# A nanobody against a putative bacterial gamma-glutamylcyclotransferase

How can a few antibody loops hold a surface that mixes acidic side chains, greasy rings and exposed backbone? Nonpolar groups gain from being covered, while polar groups give up water at a cost unless they find new partners. That was the problem posed by this site on a putative bacterial gamma-glutamylcyclotransferase.

The target sequence: MELLFVYGTLREPAIQKKIFGRIIPGSPGVLHGYKISSKEFTDGIYPVIFPQEMDIVKGMVLEVTSSELSNCDEYEGDGYTRFKVTLESGKTAWVYTDVAFG

The starting nanobody: EVQLVESGGGLVQPGGSLRLSCAASGFTISGEPMAWFRQAPGKEREGVSGILIYVGITYYADSVKGRFTISSDNAKNTVYLQMNSLRPEDTAVYYCARGADPRKLRYSAKNYDYWGKGTLVTVSS

This is the structural model for those sequences.
Amino acid sequence: MELLFVYGTLREPAIQKKIFGRIIPGSPGVLHGYKISSKEFTDGIYPVIFPQEMDIVKGMVLEVTSSELSNCDEYEGDGYTRFKVTLESGKTAWVYTDVAFG
Amino acid sequence: EVQLVESGGGLVQPGGSLRLSCAASGFTISGEPMAWFRQAPGKEREGVSGILIYVGITYYADSVKGRFTISSDNAKNTVYLQMNSLRPEDTAVYYCARGADPRKLRYSAKNYDYWGKGTLVTVSS
């Protein structure tokens, strides 16, 4: 089982059902040292997280299988990548942000 | 079925204010990109403002920045556009729309798949 910290559309039951084939009862989670921001492209903006020492991101923690996490990669893969973070709880989880995150 | 119903339009003098409402049914607005567009006579429909409620991200066209504010009331499933310091060039039919891709807040009308019937705003002496 993997932990996935979600702050965007993967919090929605309809999206979870599409991606996982089930609705996952998540728990609240907090990620320190990041903030939700936006990144512009030619025809719009999309949400990302960026490092910001004094900020937090509130979200949801999902327990997912490795197979389900691969499905998330396909769903998010259009400009997003994932990496591991330590949540406020002390647990390690995956989170998605912009592929150009640096 | 998805429905978007705009209200709050009317006649107002230059410098005045109006608040537009977009009551949504058939879906929950917090999970979808929502935007206001406008169309003046003889002009193309243009983006005014948009919101990704779930993450609190907003967009404003340059022509309305500092004068218009988009907001939502999730309990009422309603999106608002507060329009202040109105100018004659703001005269248009204003439309509420839902975006096709829930991950992105798009500027162009072609990326919106559900539309209200619109509400007329006239700014005139």
């Amino acid at each position: 089982m993997e932990l996935l910290f979600v702050y965007g559309t993967l919090r929605e039951p309809a999206i979870q059902k599409k991606i996982f084939g089930r609705i996952i009862p998540g728990s609240p989670g907090v990620l320190h040292g990041y903030k939700i921001s936006s990144k512009e492209f030619t025809d719009g903006i999309y949400p990302v997280i960026f490092p910001q020492e004094m900020d937090i991101v509130k979200g949801m923690v999902l327990e997912v299988t490795s197979s389900e996490l691969s499905n998330c990669d396909e769903y998010e893969g259009d400009g997003y990548t994932r990496f591991k973070v330590t949540l406020e709880s002390g647990k390690t989880a995956w989170v998605y942000t912009d592929v150009a995150f640096g | 079925e998805v429905q978007l119903v705009e209200s709050g339009g009317g006649l107002v003098q230059p410098g005045g204010s109006l608040r537009l409402s977009c009551a949504a049914s058939g879906f929950t607005i917090s999970g979808e990109p929502m935007a206001w567009f406008r169309q003046a006579p003889g002009k193309e429909r243009e983006g005014v403002s948009g919101i990704l409620i779930y993450v609190g991200i907003t967009y404003y066209a340059d022509s309305v920045k500092g004068r218009f504010t988009i907001s939502s009331d999730n309990a009422k499933n309603t999106v608002y556009l507060q329009m202040n310091s109105l100018r004659p060039e703001d005269t248009a039919v204003y439309y509420c729309a839902r975006g096709a891709d829930p991950r992105k807040l798009r500027y162009s009308a072609k990326n919106y798949d559900y539309w209200g019937k619109g509400t007329l705003v006239t700014v005139s002496s």

Every structure and every effect on binding came from computation, and none was measured. Each mutant was built on and compared with the best design so far, which I will call the template. Residues are numbered sequentially along each chain, without an antibody numbering scheme.

## CDR3 beside the target's Phe41 and Asp43

The first mutant carried R106Y. In CDR3, the binder's Arg106 lay against the target's Phe41 and Asp43 and formed a salt bridge with the latter. Predicted affinity increased, and this mutant became the template. Tyr106 kept both neighbors without the salt bridge. An exposed ion pair often earns little in water, and an aromatic ring may have been a better companion for Phe41.

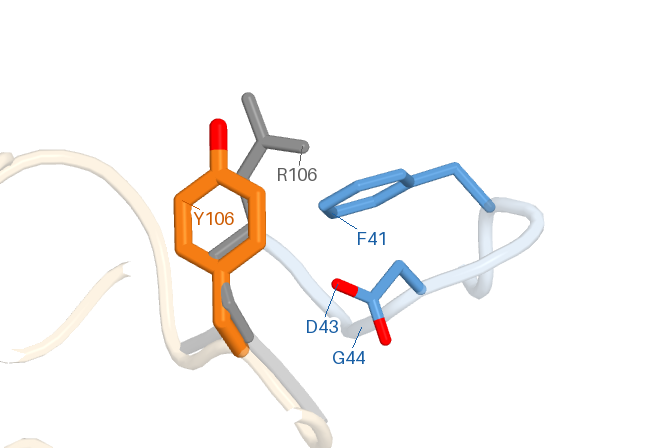
R106Y beside the target's Phe41, Asp43 and Gly44, with the old side chain gray, the new one orange and target residues blue. Dashes in these pictures mark polar contacts in a single prediction; some don't hold up in repeat predictions, and the text doesn't count them.

## CDR2 at the target's Pro47

L52M altered a CDR2 leucine that rested on the target's Pro47. The mutant ranked about level with the template and was set aside. Methionine still met Pro47, while the binder's Ile57 picked up target Tyr46 and its Tyr54 lost target Thr9. A flexible nonpolar chain of similar size apparently did the same job.

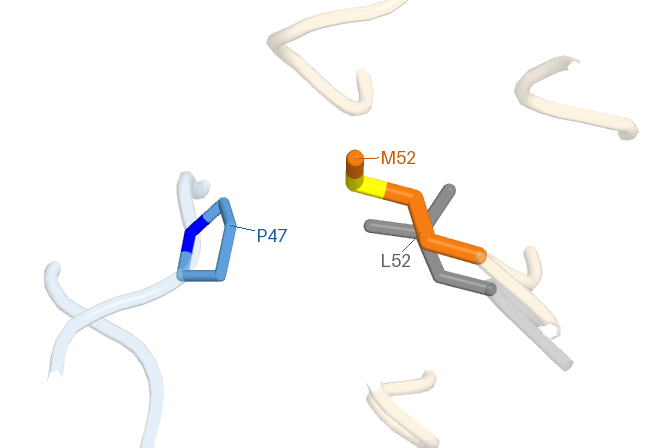
L52M next to the target's Pro47.

L52W put tryptophan in place of that same leucine on Pro47. Predicted affinity decreased sharply. The indole reached target Thr9 as well as Pro47, but the binder's Tyr54 again lost Thr9, and its Glu32 came close to the like-charged target Glu12. New contacts from binder Tyr54 to Arg11 and binder Pro102 to Ile15 did not compensate. The bulky ring probably forced its neighbors into a poorer arrangement.

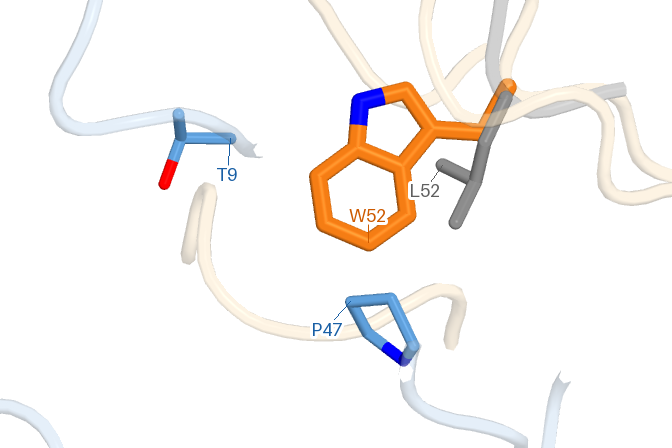
L52W with the target's Thr9 and Pro47.

## Along the CDR3 loop

With P102Q we move to a binder proline that touched the target's Thr9. The ranking hardly moved, so the proline stayed. Glutamine only grazed target Thr9 and Ile15, although the neighboring Arg103 gained a hydrogen bond to the backbone of target Glu76. The proline ring seemed to contribute little that was unique.

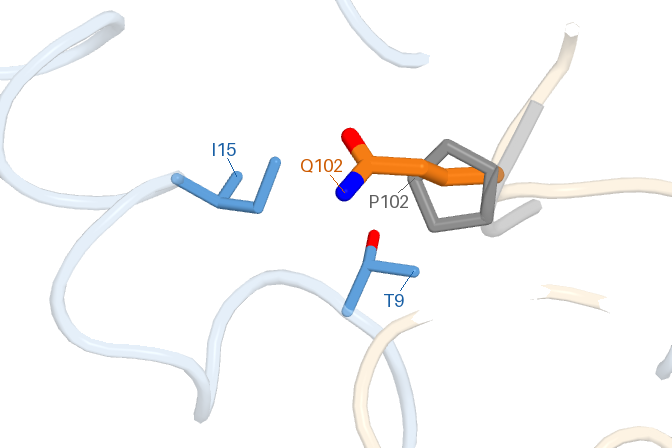
P102Q near the target's Thr9 and Ile15.

Next came Y107L. The binder's Tyr107 hydrogen-bonded to target Glu40, lay along Glu40, Asp43, Gly44 and Ile45, and made a backbone-to-backbone hydrogen bond with Asp43. This mutant ranked far lower. Leucine kept only the backbone bond, and the binder's Ser108 and Asn111 lost their hydrogen bonds to Asp43, although its Tyr59 now met Ile45. The tyrosine's flat ring and hydroxyl probably seated this whole stretch of loop.

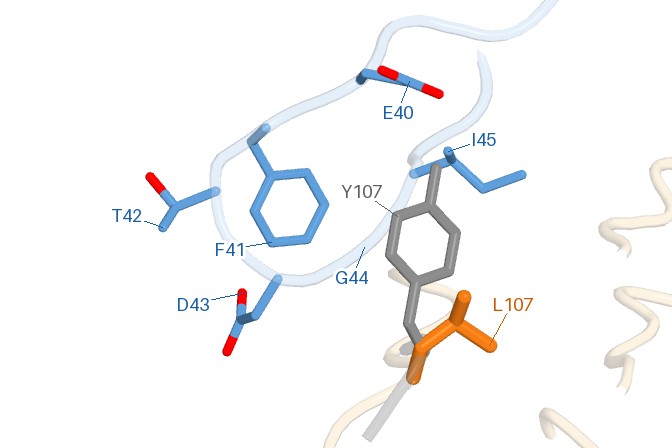
Y107L along the target's Glu40 to Ile45 segment.

R103V replaced a binder arginine that contacted target Thr9 and Tyr75 and hydrogen-bonded to the Tyr75 backbone. There was a large decrease in predicted affinity. The mutant could not be placed reliably on the target, leaving no contacts to interpret. Valine presumably lacked both the reach and the donor groups needed here.

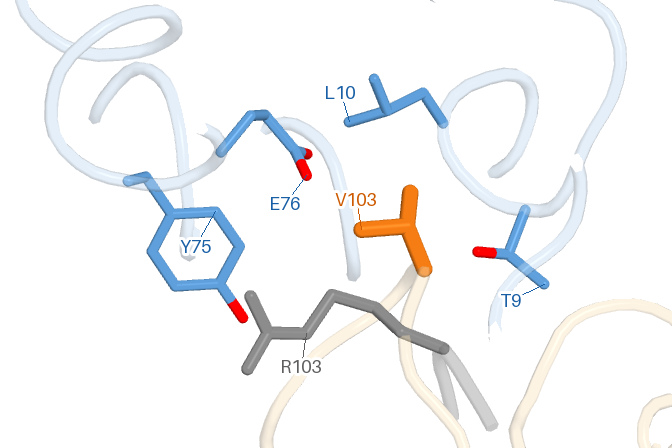
R103V with the target's Thr9, Leu10, Tyr75 and Glu76.

One position along, K104I exchanged a binder lysine that leaned on the target's Phe41. Predicted affinity was essentially unchanged, and lysine was retained. Isoleucine also touched Phe41, suggesting that in this template the contact relied more on hydrocarbon than on charge.

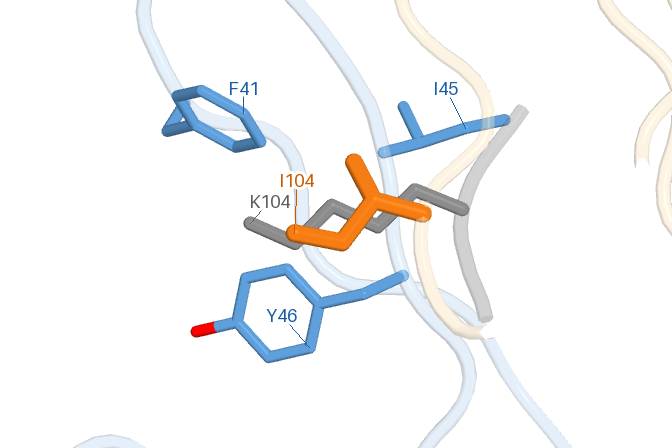
K104I near the target's Phe41, Ile45 and Tyr46.

In K110S, the residue replaced was a binder lysine that only brushed target Asp43. The two designs ranked alike, and the template stood. Serine made no consistent contact with the target, so that fleeting meeting of opposite charges had probably been worth little.

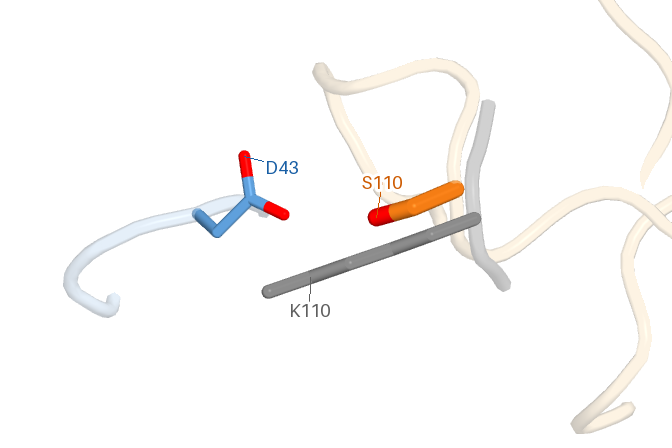
K110S and the target's Asp43.

## The target's Gly8 to Glu12 stretch and Ile45

Back in CDR2, Y54F removed the hydroxyl from a tyrosine that lay against target Gly8 and Thr9 and hydrogen-bonded through its backbone to Arg11. Predicted affinity held steady, and the change was not adopted. Phenylalanine preserved that bond and rested on Arg11 and Glu12 instead. The hydroxyl appeared dispensable at this stage.

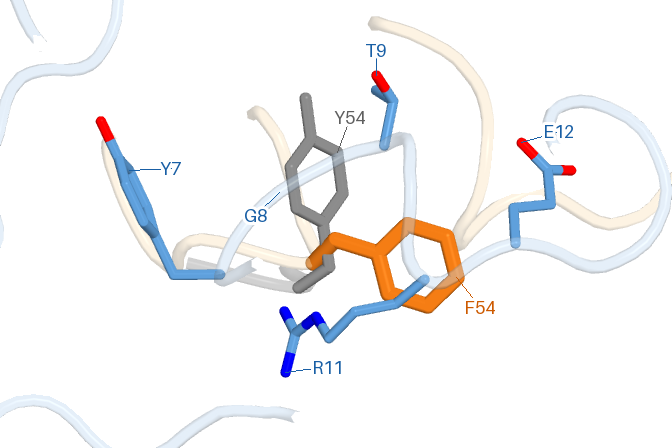
Y54F beside the target's Tyr7, Gly8, Thr9, Arg11 and Glu12.

L105V shortened a CDR3 leucine that touched target Ile45 and shared a backbone hydrogen bond with it. This mutant ranked much the same, so leucine remained. Valine kept both interactions, and the binder's Ile57 gained target Tyr46. Because the hydrogen bond ran between main chains, a smaller nonpolar side chain could plausibly serve as well.

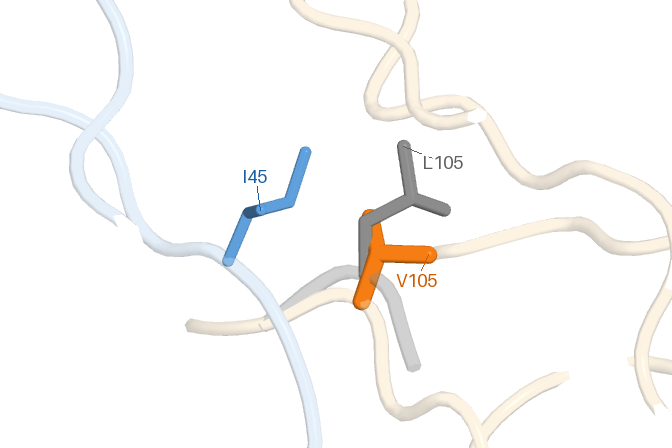
L105V against the target's Ile45.

T58V swapped a hydroxyl for a methyl on a CDR2 threonine that scarcely reached target Ile45. No appreciable shift in predicted affinity followed, and the template was kept. Valine was just as marginal, as one might expect of a similar shape at the rim.

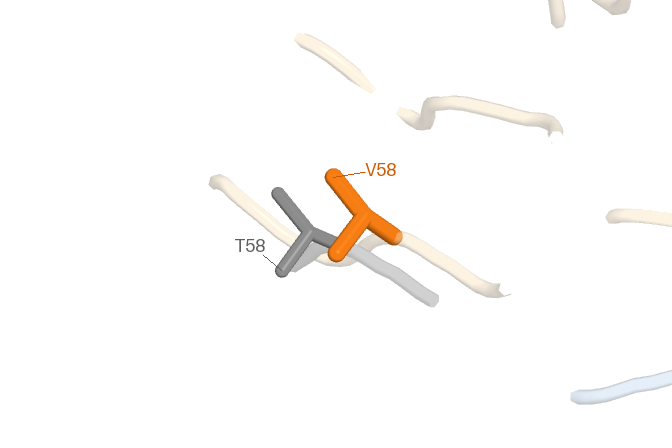
T58V, with no target residue close enough to be drawn.

## Around the target's Tyr7, Pro47 and Phe41

V55Y enlarged a CDR2 valine that touched the target's Tyr7 and Pro47. The mutant ranked higher and took over as the template, now carrying both Tyr55 and Tyr106. Tyr55 kept the old contacts, extended over Gly8 and Thr9, and hydrogen-bonded to the Thr9 backbone. The binder's Tyr54 also settled against Arg11, while in CDR1, Thr28 touched target Glu12 and Ser30 hydrogen-bonded to it. The ring likely filled space that valine had left open and brought its hydroxyl to a polar partner.

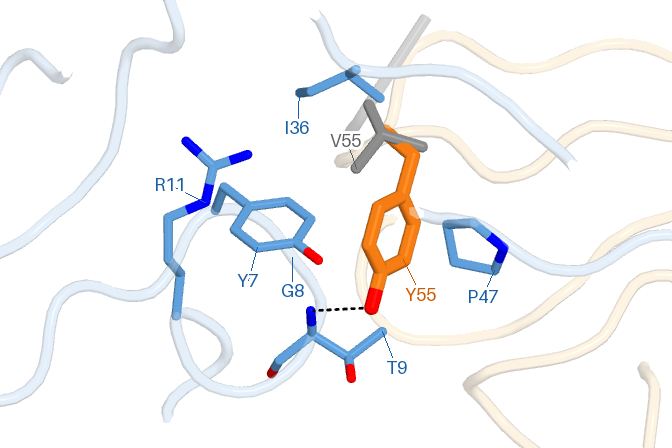
V55Y among the target's Tyr7, Gly8, Thr9, Arg11, Ile36 and Pro47.

K104I was then made on this template, where the binder's lysine still leaned on target Phe41. Predicted affinity decreased, and lysine stayed. Isoleucine met Phe41 as before, but the hydrogen bond from binder Ser30 to target Glu12 disappeared. The local contacts did not explain that distant loss, or why a previously neutral change now carried a cost.

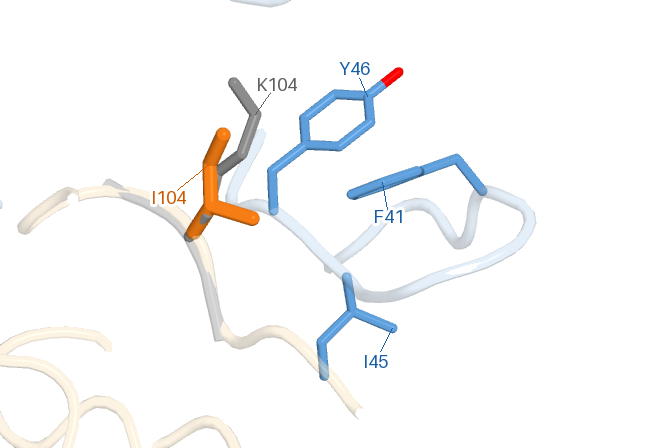
K104I in the Tyr55 template, near the target's Phe41, Ile45 and Tyr46.

Y55R replaced the binder tyrosine that spanned target Tyr7, Gly8, Thr9 and Pro47 and bonded to the Thr9 backbone. It ranked far below the template. No trustworthy bound arrangement emerged, so any explanation is tentative. A spot that accepted valine and preferred tyrosine may have been too nonpolar for a charged guanidinium.

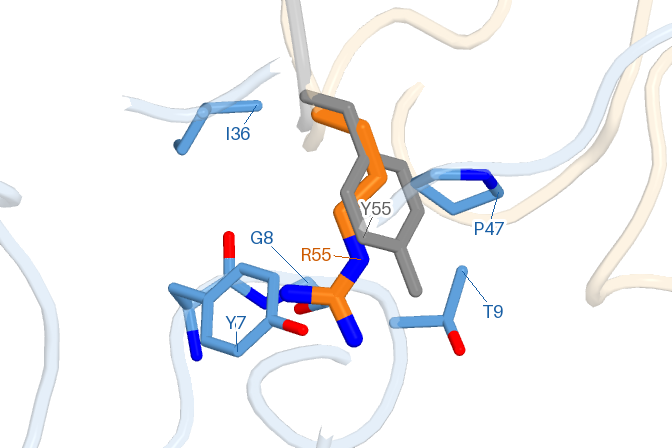
Y55R laid onto the template's pose, with the target's Tyr7, Gly8, Thr9, Ile36 and Pro47.

## CDR3 at the target's Tyr75 and Asp43

R103G removed the binder side chain that now lay against target Tyr75 and Glu76 and hydrogen-bonded to the backbone of each. Predicted affinity decreased steeply. Glycine had only glancing contact with target Tyr46, Pro47 and Tyr80; the binder's Lys104 gained Tyr46, and its Thr28 lost Glu12. Together with the valine mutant, this suggested that arginine's long reach to the target backbone anchored the loop.

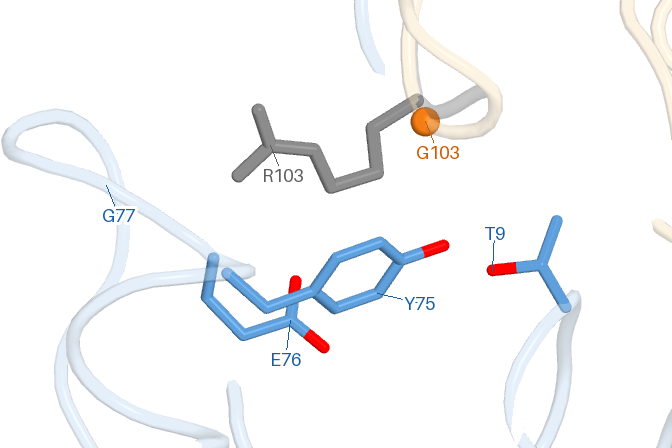
R103G with the target's Thr9, Tyr75, Glu76 and Gly77.

P102N addressed the adjacent binder proline, which in this template touched target Tyr75. The mutant ranked on a par with the template and was not carried forward. Asparagine kept the contact and added a hydrogen bond to Tyr75, perhaps only repaying the cost of shedding water. As with glutamine, an amide brought no clear advantage.

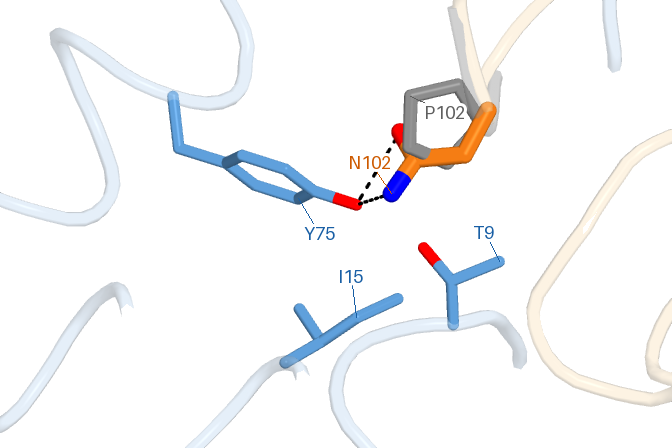
P102N near the target's Thr9, Ile15 and Tyr75.

S108E changed a binder serine that hydrogen-bonded to target Asp43 through both its backbone and its side chain. The result was a decrease in predicted affinity. Glutamate lost those bonds and made only faint contact with Asp43, probably because a hydroxyl donor had given way to a longer group of the same charge as the aspartate.

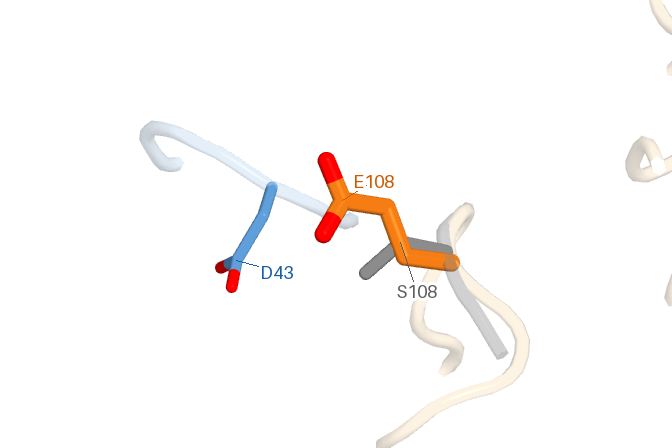
S108E beside the target's Asp43.

## The whole interface

The best design combined R106Y and V55Y. It ranked far higher than the starting nanobody, although its modelled interface was only moderately confident.

Its sequence: EVQLVESGGGLVQPGGSLRLSCAASGFTISGEPMAWFRQAPGKEREGVSGILIYYGITYYADSVKGRFTISSDNAKNTVYLQMNSLRPEDTAVYYCARGADPRKLYYSAKNYDYWGKGTLVTVSS

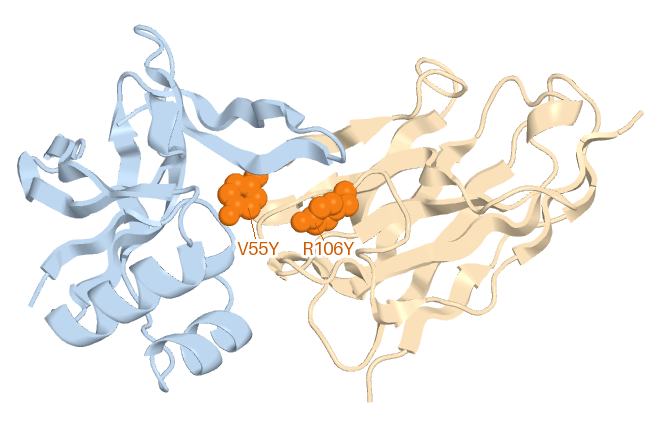
The final complex, with the target pale blue, the binder pale orange and the side chains that differ from the start as orange spheres.

So what did this target want? The predictions favored a binder with tyrosine at 55, covering the target's Tyr7 to Thr9 and Pro47, and tyrosine at 106 against Phe41. They favored arginine at 103, reaching the backbone of Tyr75 and Glu76, tyrosine at 107 along the Glu40 to Ile45 segment, and a small donor, serine, at 108 for Asp43.

Binder position 52 suited a medium nonpolar chain, 54 either tyrosine or phenylalanine, and 105 leucine or valine with its backbone paired to target Ile45. Positions 58, 102 and 110 tolerated the changes tried, while lysine was the safer choice at 104. The predictions argued against great bulk at 52, positive charge at 55, short side chains at 103, an aliphatic replacement at 107, and an acid at 108 facing the target's Asp43.